The binder covered a patch on a DUF3301 domain-containing protein from Gammaproteobacteria, where a helix, an exposed strand and the adjoining loops offered a mix of nonpolar surface, acidic side chains and free backbone groups. The binder was a nanobody, numbered here sequentially along its chain, as is the target.

Target sequence: MSDLLWLATLGTGLWYWWDTVRTQEIAREAGKRACRQAEVQFLDDSVERKRQWFRRNSLGRIQLCRLYFFEFTSDGSQRYQGRVVMFGQSAREVELDAYRIPDEEP

Starting nanobody: QVQLVESGGGLVQAGGSLRLSCAASGYIDDTYNYGWFRQAPGKEREGVAAMASDGILTLYADSVKGRFTISRDKGKNTVYLQMDSLKPEDTATYYCAAMKRIAFYGKPDQWGQGTQVTVSS

Here is the predicted structure of the unmutated complex.
């Protein structure tokens, strides 16, 4: 009995670790994609997890949600901050802080 | 060619809320990004919020971050700007815009006619 409970605990821990690694990769790619869309440079090729919480989705299931931060630059002179909101393994929202682009063509 | 119609502006007291709507009609190009700009009297037009065509990437001006929220109705080609905790400084004409590049400093391809938002103290 206790051996089965111990194995279940280990299995849950391994799932959480794998889910965390996978989700961070997805968040990183989402940040990179958003930077490509905005034609800015994604910095350090990394994201940093800042928050983690649970929510109930439209089907009634509990989802683990995470907030990641990253940095980007528009012209190499100043670093700006962006964020990725993950619901489960899906990037729900990517937000870029306002950034300066040198004024040029109309 | 897309046509943009803003609505929802008006007079509100400081600390209040308004929800602006922008309905897109005519030829709809799914590659366009939509956003909100504002212009106070005697000032240059500035970006407020923008959302990419996929509905995931968003931008906010620092002056409105945490107070304004841009959203999109997937089925109606309508973009909303929820404005909370309004300040007298938010008084301006708000314009809905369509743009190919999601950025505040470029010129959008198309503008709406604008809706007035006035915040009194």
């Amino acid at each position: 009995m206790s051996d089965l409970l111990w194995l279940a605990t280990l299995g849950t821990g391994l799932w959480y670790w794998w889910d965390t690694v996978r989700t961070q990769e997805i968040a990183r790619e989402a940040g990179k994609r958003a930077c490509r869309q905005a034609e800015v440079q994604f910095l350090d090729d990394s994201v940093e997890r800042k928050r983690q919480w649970f929510r109930r989705n439209s089907l009634g299931r509990i989802q683990l949600c995470r907030l990641y931060f990253f940095e980007f630059t528009s012209d190499g002179s100043q670093r700006y901050q962006g964020r990725v909101v993950m619901f489960g393994q899906s990037a729900r929202e990517v937000e870029l802080d306002a950034y300066r682009i040198p004024d040029e063509e109309p | 060619q897309v046509q943009l119609v803003e609505s929802g502006g008006g007079l509100v007291q400081a600390g209040g809320s308004l929800r602006l709507s922008c309905a897109a009609s005519g030829y709809i190009d799914d590659t366009y990004n939509y956003g909100w700009f504002r212009q106070a009297p005697g000032k240059e037009r500035e970006g407020v919020a923008a959302m990419a065509s996929d509905g995931i990437l968003t931008l906010y001006a620092d002056s409105v971050k945490g107070r304004f929220t841009i959203s999109r109705d997937k089925g109606k080609n309508t973009v909303y700007l929820q404005m909370d905790s309004l300040k007298p400084e938010d008084t301006a004409t708000y314009y809905c815009a369509a743009m190919k590049r999601i950025a505040f400093y470029g010129k959008p391809d198309q503008w709406g006619q604008g809706t007035q938002v006035t915040v009194s103290s």

The nanobody's CDR2 initially lay along the target's Glu93 to Leu96 and reached the helix at Ala34 and Gln37, while CDR3 met the target's Ala38, Glu39 and the loop around Tyr99. Each round mutated the best design so far, called the parent. All structures were modeled, so every effect on binding is a prediction rather than a measurement.

## Round 1: Thr58 to Lys

The short version for Thr58 to Lys: much better predicted binding. This CDR2 threonine had hydrogen-bonded to the target's Glu93. Lysine packed against that glutamate and formed a salt bridge, keeping the backbone-to-backbone bonds to the target's Val94 and Leu96. Charge pairing probably outweighed the loss of another hydrogen bond to Val94. This variant became the parent.

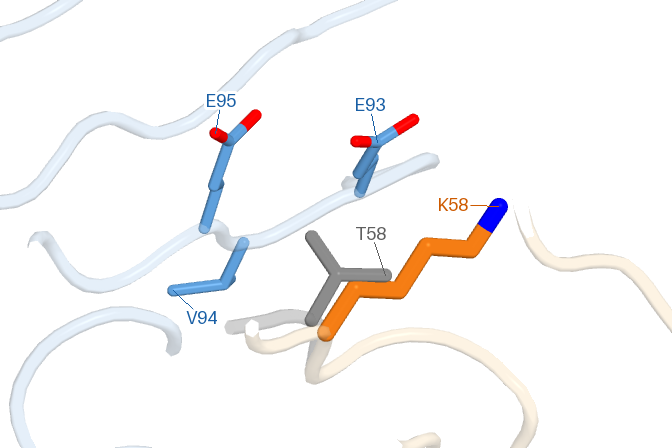
Thr58 to Lys beside target Glu93, Val94 and Glu95, with the old side chain gray, the new one orange and target residues blue. Only one of the repeated predictions is pictured each time, with dashes for its possible hydrogen bonds; some don't hold up in repeat predictions, and the text doesn't count them.

## Round 2: Leu57 to Trp

It would seem that Leu57 to Trp left predicted affinity far lower. The CDR2 leucine had nestled between helix and strand, against the target's Ala34, Gln37, Val94 and Leu96. No reliable binding pose emerged with tryptophan, which may have been too large for that space.

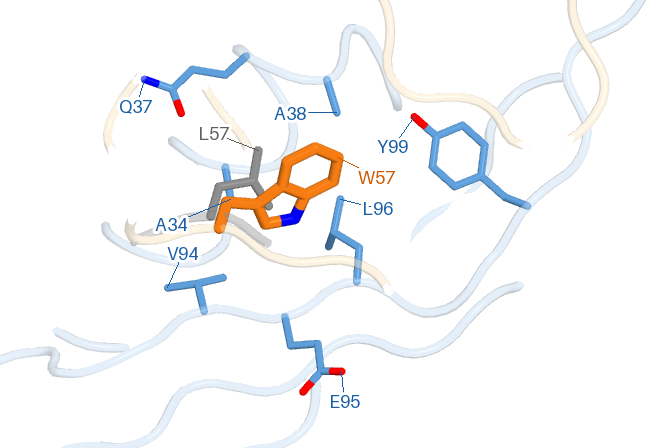
Leu57 to Trp near target Ala34, Gln37, Val94 and Leu96.

## Round 3: Ile56 to Trp

With Ile56 to Trp, the binder was predicted to grip far less well. This CDR2 isoleucine had rested on the target's Glu93 and Val94, pairing backbones with the latter. The variant could not be placed with confidence, perhaps because the broad ring disturbed that close approach.

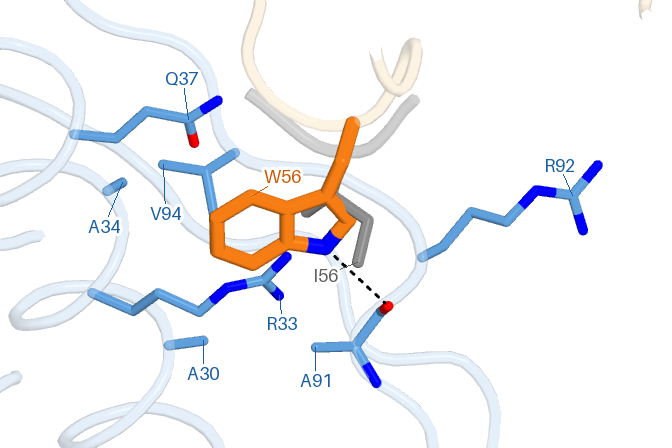
Ile56 to Trp near target Arg33, Gln37, Arg92 and Val94.

## Round 4: Ile56 to Asn

The Ile56 to Asn variant was expected to bind much less avidly than the parent. It too lacked a dependable pose. Asparagine is near isoleucine in size but polar, suggesting that nonpolar contact with the target's strand mattered.

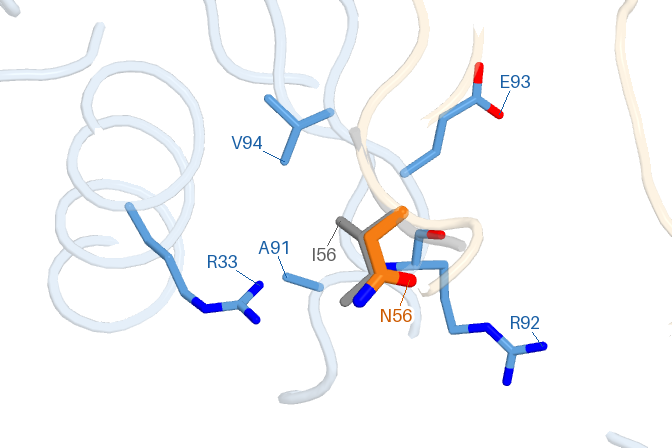
Ile56 to Asn near target Arg92, Glu93 and Val94.

## Round 5: Ile56 to Val and Arg101 to Gly

Summary for Ile56 to Val with Arg101 to Gly: a predicted setback. Valine kept isoleucine's contacts with the target's Glu93 and Val94, whereas glycine in CDR3 gave up arginine's salt bridge to the target's Glu39. The lost bridge was a plausible cause, but neither mutation was tested alone.

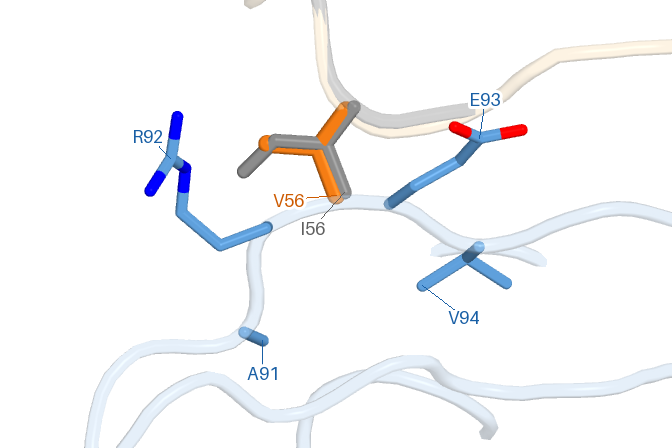
Ile56 to Val beside target Glu93 and Val94.

## Round 6: Ala52 to Gly and Phe104 to Tyr

The short version for Ala52 to Gly with Phe104 to Tyr: better predicted binding. In CDR2, glycine only grazed the target's Gln37, as alanine had. In CDR3, tyrosine settled against the target's Ala98, where the parent's phenylalanine had no lasting contact. Either that packing or a more flexible CDR2 could have helped. Both mutations were carried forward.

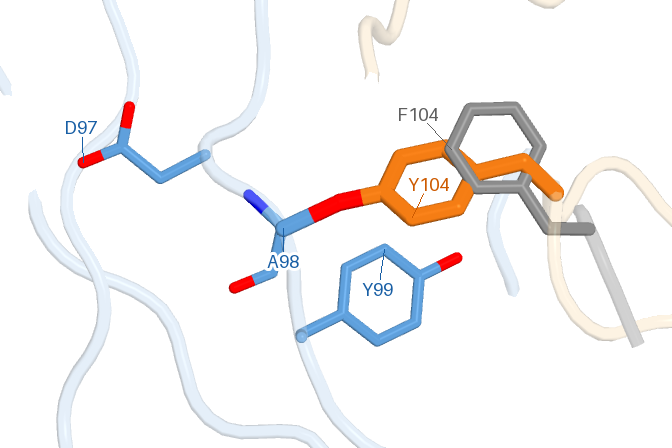
Phe104 to Tyr near target Asp97, Ala98 and Tyr99.

## Round 7: Gly52 to Gln and Ser53 to Trp

Gly52 to Gln with Ser53 to Trp seemed to leave predicted affinity far lower. Glutamine hydrogen-bonded to the target's Gln37, while tryptophan lost serine's faint touch there. The binder's Asp54 and Leu57 both let go of Gln37, and Ile56 left the target's Glu93, although Leu57 gained the target's Val94. The added bulk may have displaced CDR2.

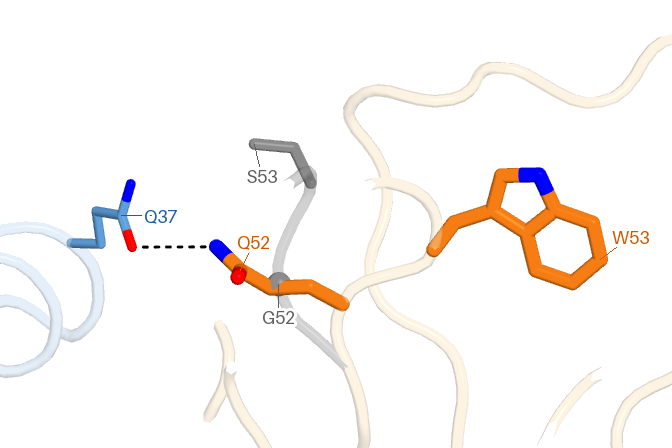
Gly52 to Gln and Ser53 to Trp near target Gln37.

## Round 8: Leu57 to Arg

With Leu57 to Arg, the modeled grip on the target was far weaker. Leucine had packed against the target's Ala34, Gln37 and Leu96, and arginine gave no trustworthy pose. A long, charged side chain probably suited this largely nonpolar site poorly.

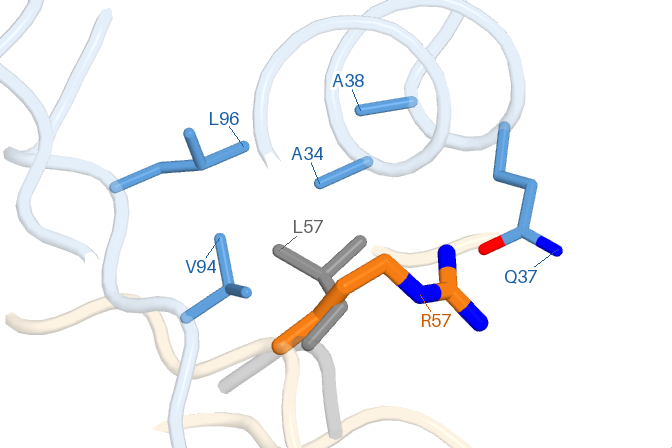
Leu57 to Arg near target Ala34, Gln37 and Leu96.

## Round 9: Gly52 to Lys

The Gly52 to Lys variant was predicted to bind much less avidly than the parent. Lysine pressed on the target's Gln37, which glycine had only brushed. As in round 7, the binder's Asp54 lost its hydrogen bond to Gln37, and Leu57 traded Gln37 for the target's Val94. A long side chain here apparently crowded out more useful contacts.

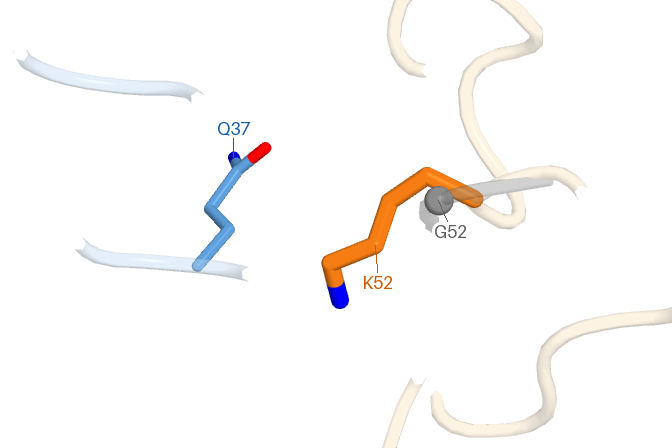
Gly52 to Lys beside target Gln37.

## Round 10: Leu57 to Phe

Summary for Leu57 to Phe: a large predicted setback. No convincing pose replaced leucine's fit against the target's helix and Leu96. Since phenylalanine is also hydrophobic, the site seemed to select for size and shape as well.

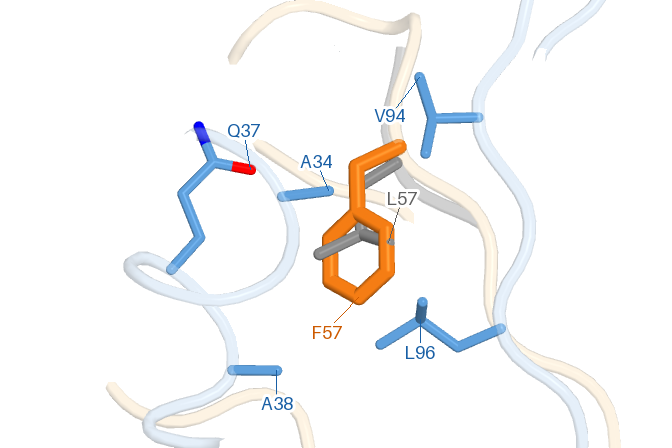
Leu57 to Phe near target Ala34, Gln37 and Leu96.

## Round 11: Met99 to Tyr and Tyr105 to Phe

The short version for Met99 to Tyr with Tyr105 to Phe, both in CDR3: worse predicted binding. The binder's position 99 made no stable contact before or after. Phe105 lost tyrosine's packing on the target's Tyr99, which the binder's Tyr104 picked up. These contacts did not reveal which mutation was responsible.

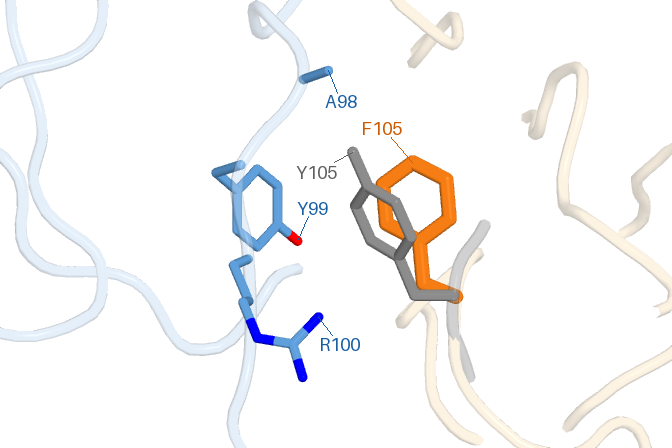
Tyr105 to Phe near target Ala98, Tyr99 and Arg100.

## Round 12: Ile56 to Leu

It would seem that Ile56 to Leu lowered predicted affinity. Leucine kept the backbone bond to the target's Val94 but packed on the target's Arg92 instead of Glu93 and Val94. Isoleucine and valine branch next to the backbone, a shape that favors strands and may explain why both held the original contacts.

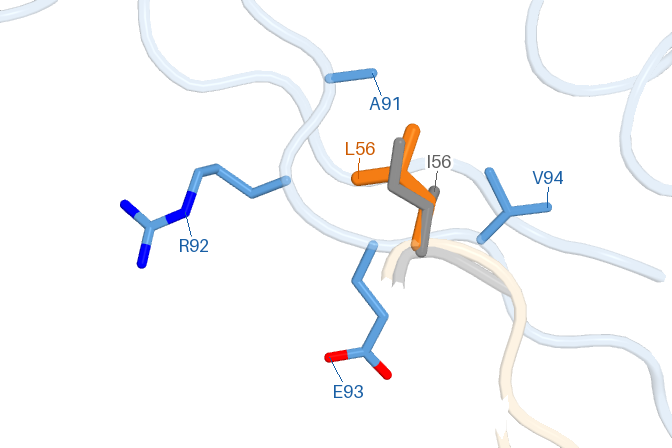
Ile56 to Leu near target Arg92, Glu93 and Val94.

## Round 13: Ile56 to Asp and Leu59 to Lys

With Ile56 to Asp and Leu59 to Lys, the binder was predicted to grip far worse. Its pose changed, and aspartate retained none of isoleucine's hold on the strand. Where the CDR2 leucine had packed on the target's Leu96, lysine reached the target's Glu39 and Ile101 and hydrogen-bonded to the backbone of its Ala38. Replacing two nonpolar side chains with charges probably undid the original fit.

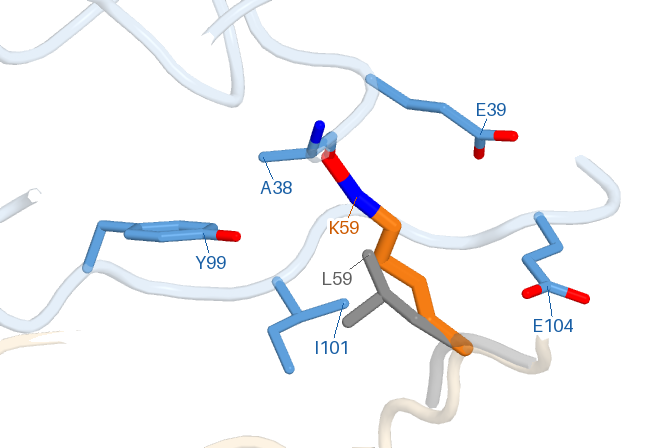
Leu59 to Lys near target Ala38, Glu39 and Ile101, with the old binder laid onto the new pose.

## Round 14: Tyr105 to Met

The Tyr105 to Met variant was expected to bind about as well as the parent. Methionine gave up packing on the target's Tyr99 and just skimmed its Ile101, while the binder's Ile102 left the target's Ala38. The ring at 105 thus appeared dispensable, but the parent stayed unchanged.

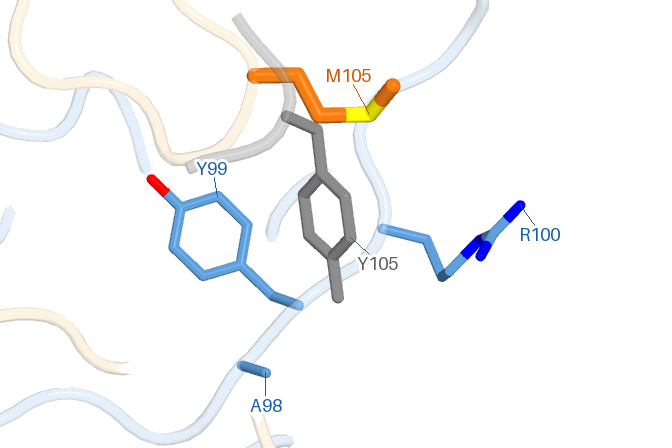
Tyr105 to Met near target Ala98, Tyr99 and Arg100.

## Round 15: Ile56 to Glu and Ile102 to Tyr

Summary for Ile56 to Glu with Ile102 to Tyr: a large predicted setback. The isoleucines had packed on the target's strand and Ala38, respectively, and the variant had no reliable pose. Glutamate beside the target's Glu93 could have been repelled, but the tyrosine's own effect remained unknown.

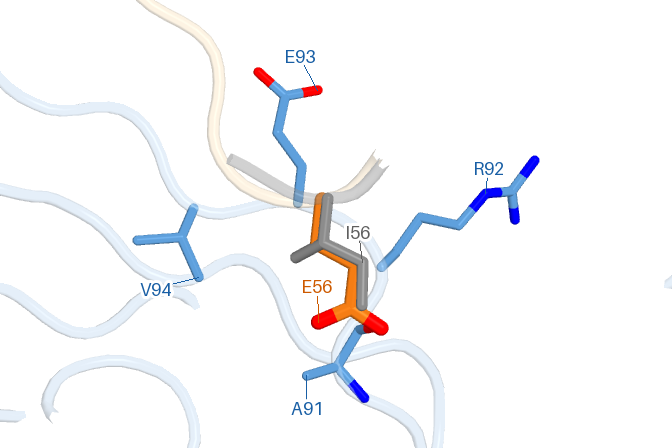
Ile56 to Glu near target Glu93 and Val94, with the variant laid onto the earlier design's pose.

## Round 16: Ile102 to Phe

The short version for Ile102 to Phe: better predicted binding. Like isoleucine, this CDR3 phenylalanine packed on the target's Ala38, and the binder's Leu59 gained contact with the target's Ala98. Alanine's small side chain may have left room for a ring to cover more of the helix. This variant became the parent.

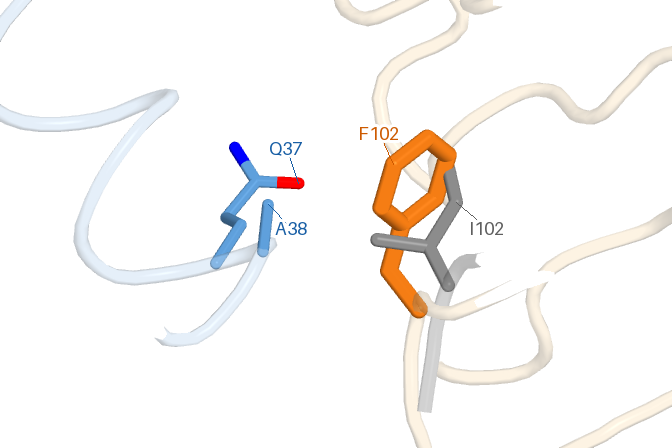
Ile102 to Phe beside target Gln37 and Ala38.

## Round 17: Leu59 to Asp

Leu59 to Asp appeared to leave predicted affinity far lower. Leucine had lain against the target's Leu96, Ala98 and Tyr99, and with aspartate the pose became uncertain. Burying a charge on that hydrophobic patch was probably costly.

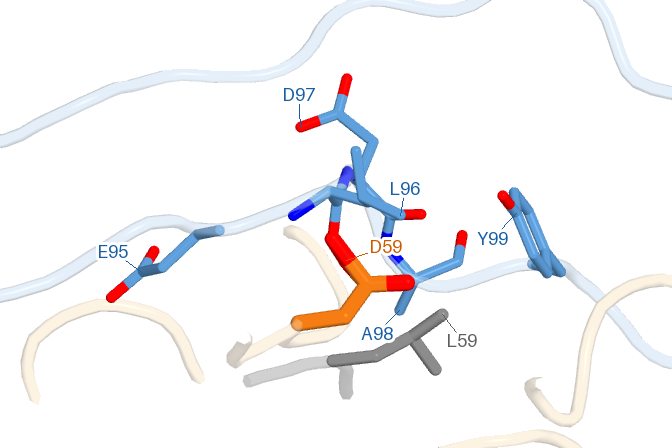
Leu59 to Asp near target Leu96, Ala98 and Tyr99.

## Round 18: Tyr104 to Asn

With Tyr104 to Asn, the predicted grip was about the same. Tyrosine by then only brushed the target's Ala98 and Tyr99. Asparagine formed hydrogen bonds involving the backbone of the target's Tyr99 and packed on that residue and Ile101. The extra contacts brought no evident gain, and the parent was retained.

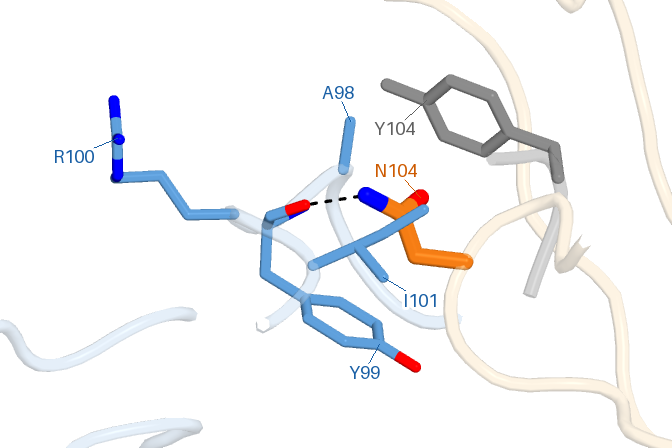
Tyr104 to Asn near target Ala98, Tyr99 and Ile101, with the old binder laid onto the new pose.

## What the target wanted

The best design came from round 16 and carried Ala52 to Gly, Thr58 to Lys, Ile102 to Phe and Phe104 to Tyr. Its interface was modeled with confidence, and it was predicted to bind far better than the start.

Final nanobody: QVQLVESGGGLVQAGGSLRLSCAASGYIDDTYNYGWFRQAPGKEREGVAAMGSDGILKLYADSVKGRFTISRDKGKNTVYLQMDSLKPEDTATYYCAAMKRFAYYGKPDQWGQGTQVTVSS

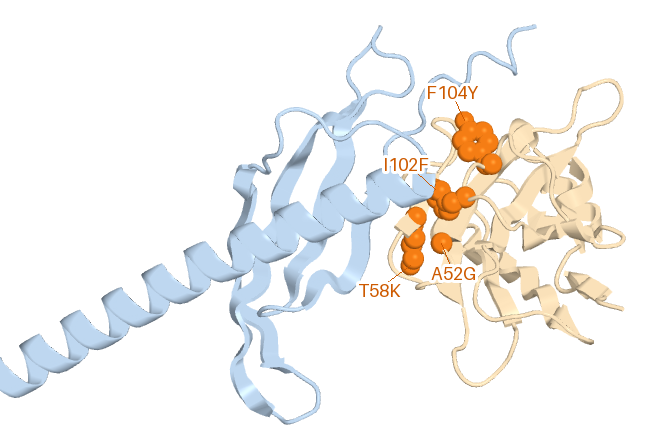
The final complex, with the target pale blue, the binder pale orange and side chains that differ from the start as orange spheres.

The predictions favored a CDR2 paired with the backbone of the target's Val94 and Leu96, held by isoleucine at binder position 56, leucines at 57 and 59, and a lysine at 58 facing the target's Glu93. A small residue at 52 seemed to preserve the bond from the binder's Asp54 to the target's Gln37. In CDR3, phenylalanine at 102 was favored against the target's Ala38, while 104 and 105 tolerated some change. Salt bridges from the binder's Arg101 and Lys65 to the target's Glu39 and Asp97 persisted, though neither was tested in isolation. The predictions argued against long side chains at 52, bulky or polar ones at 56, rings or arginine at 57, and charge at 59.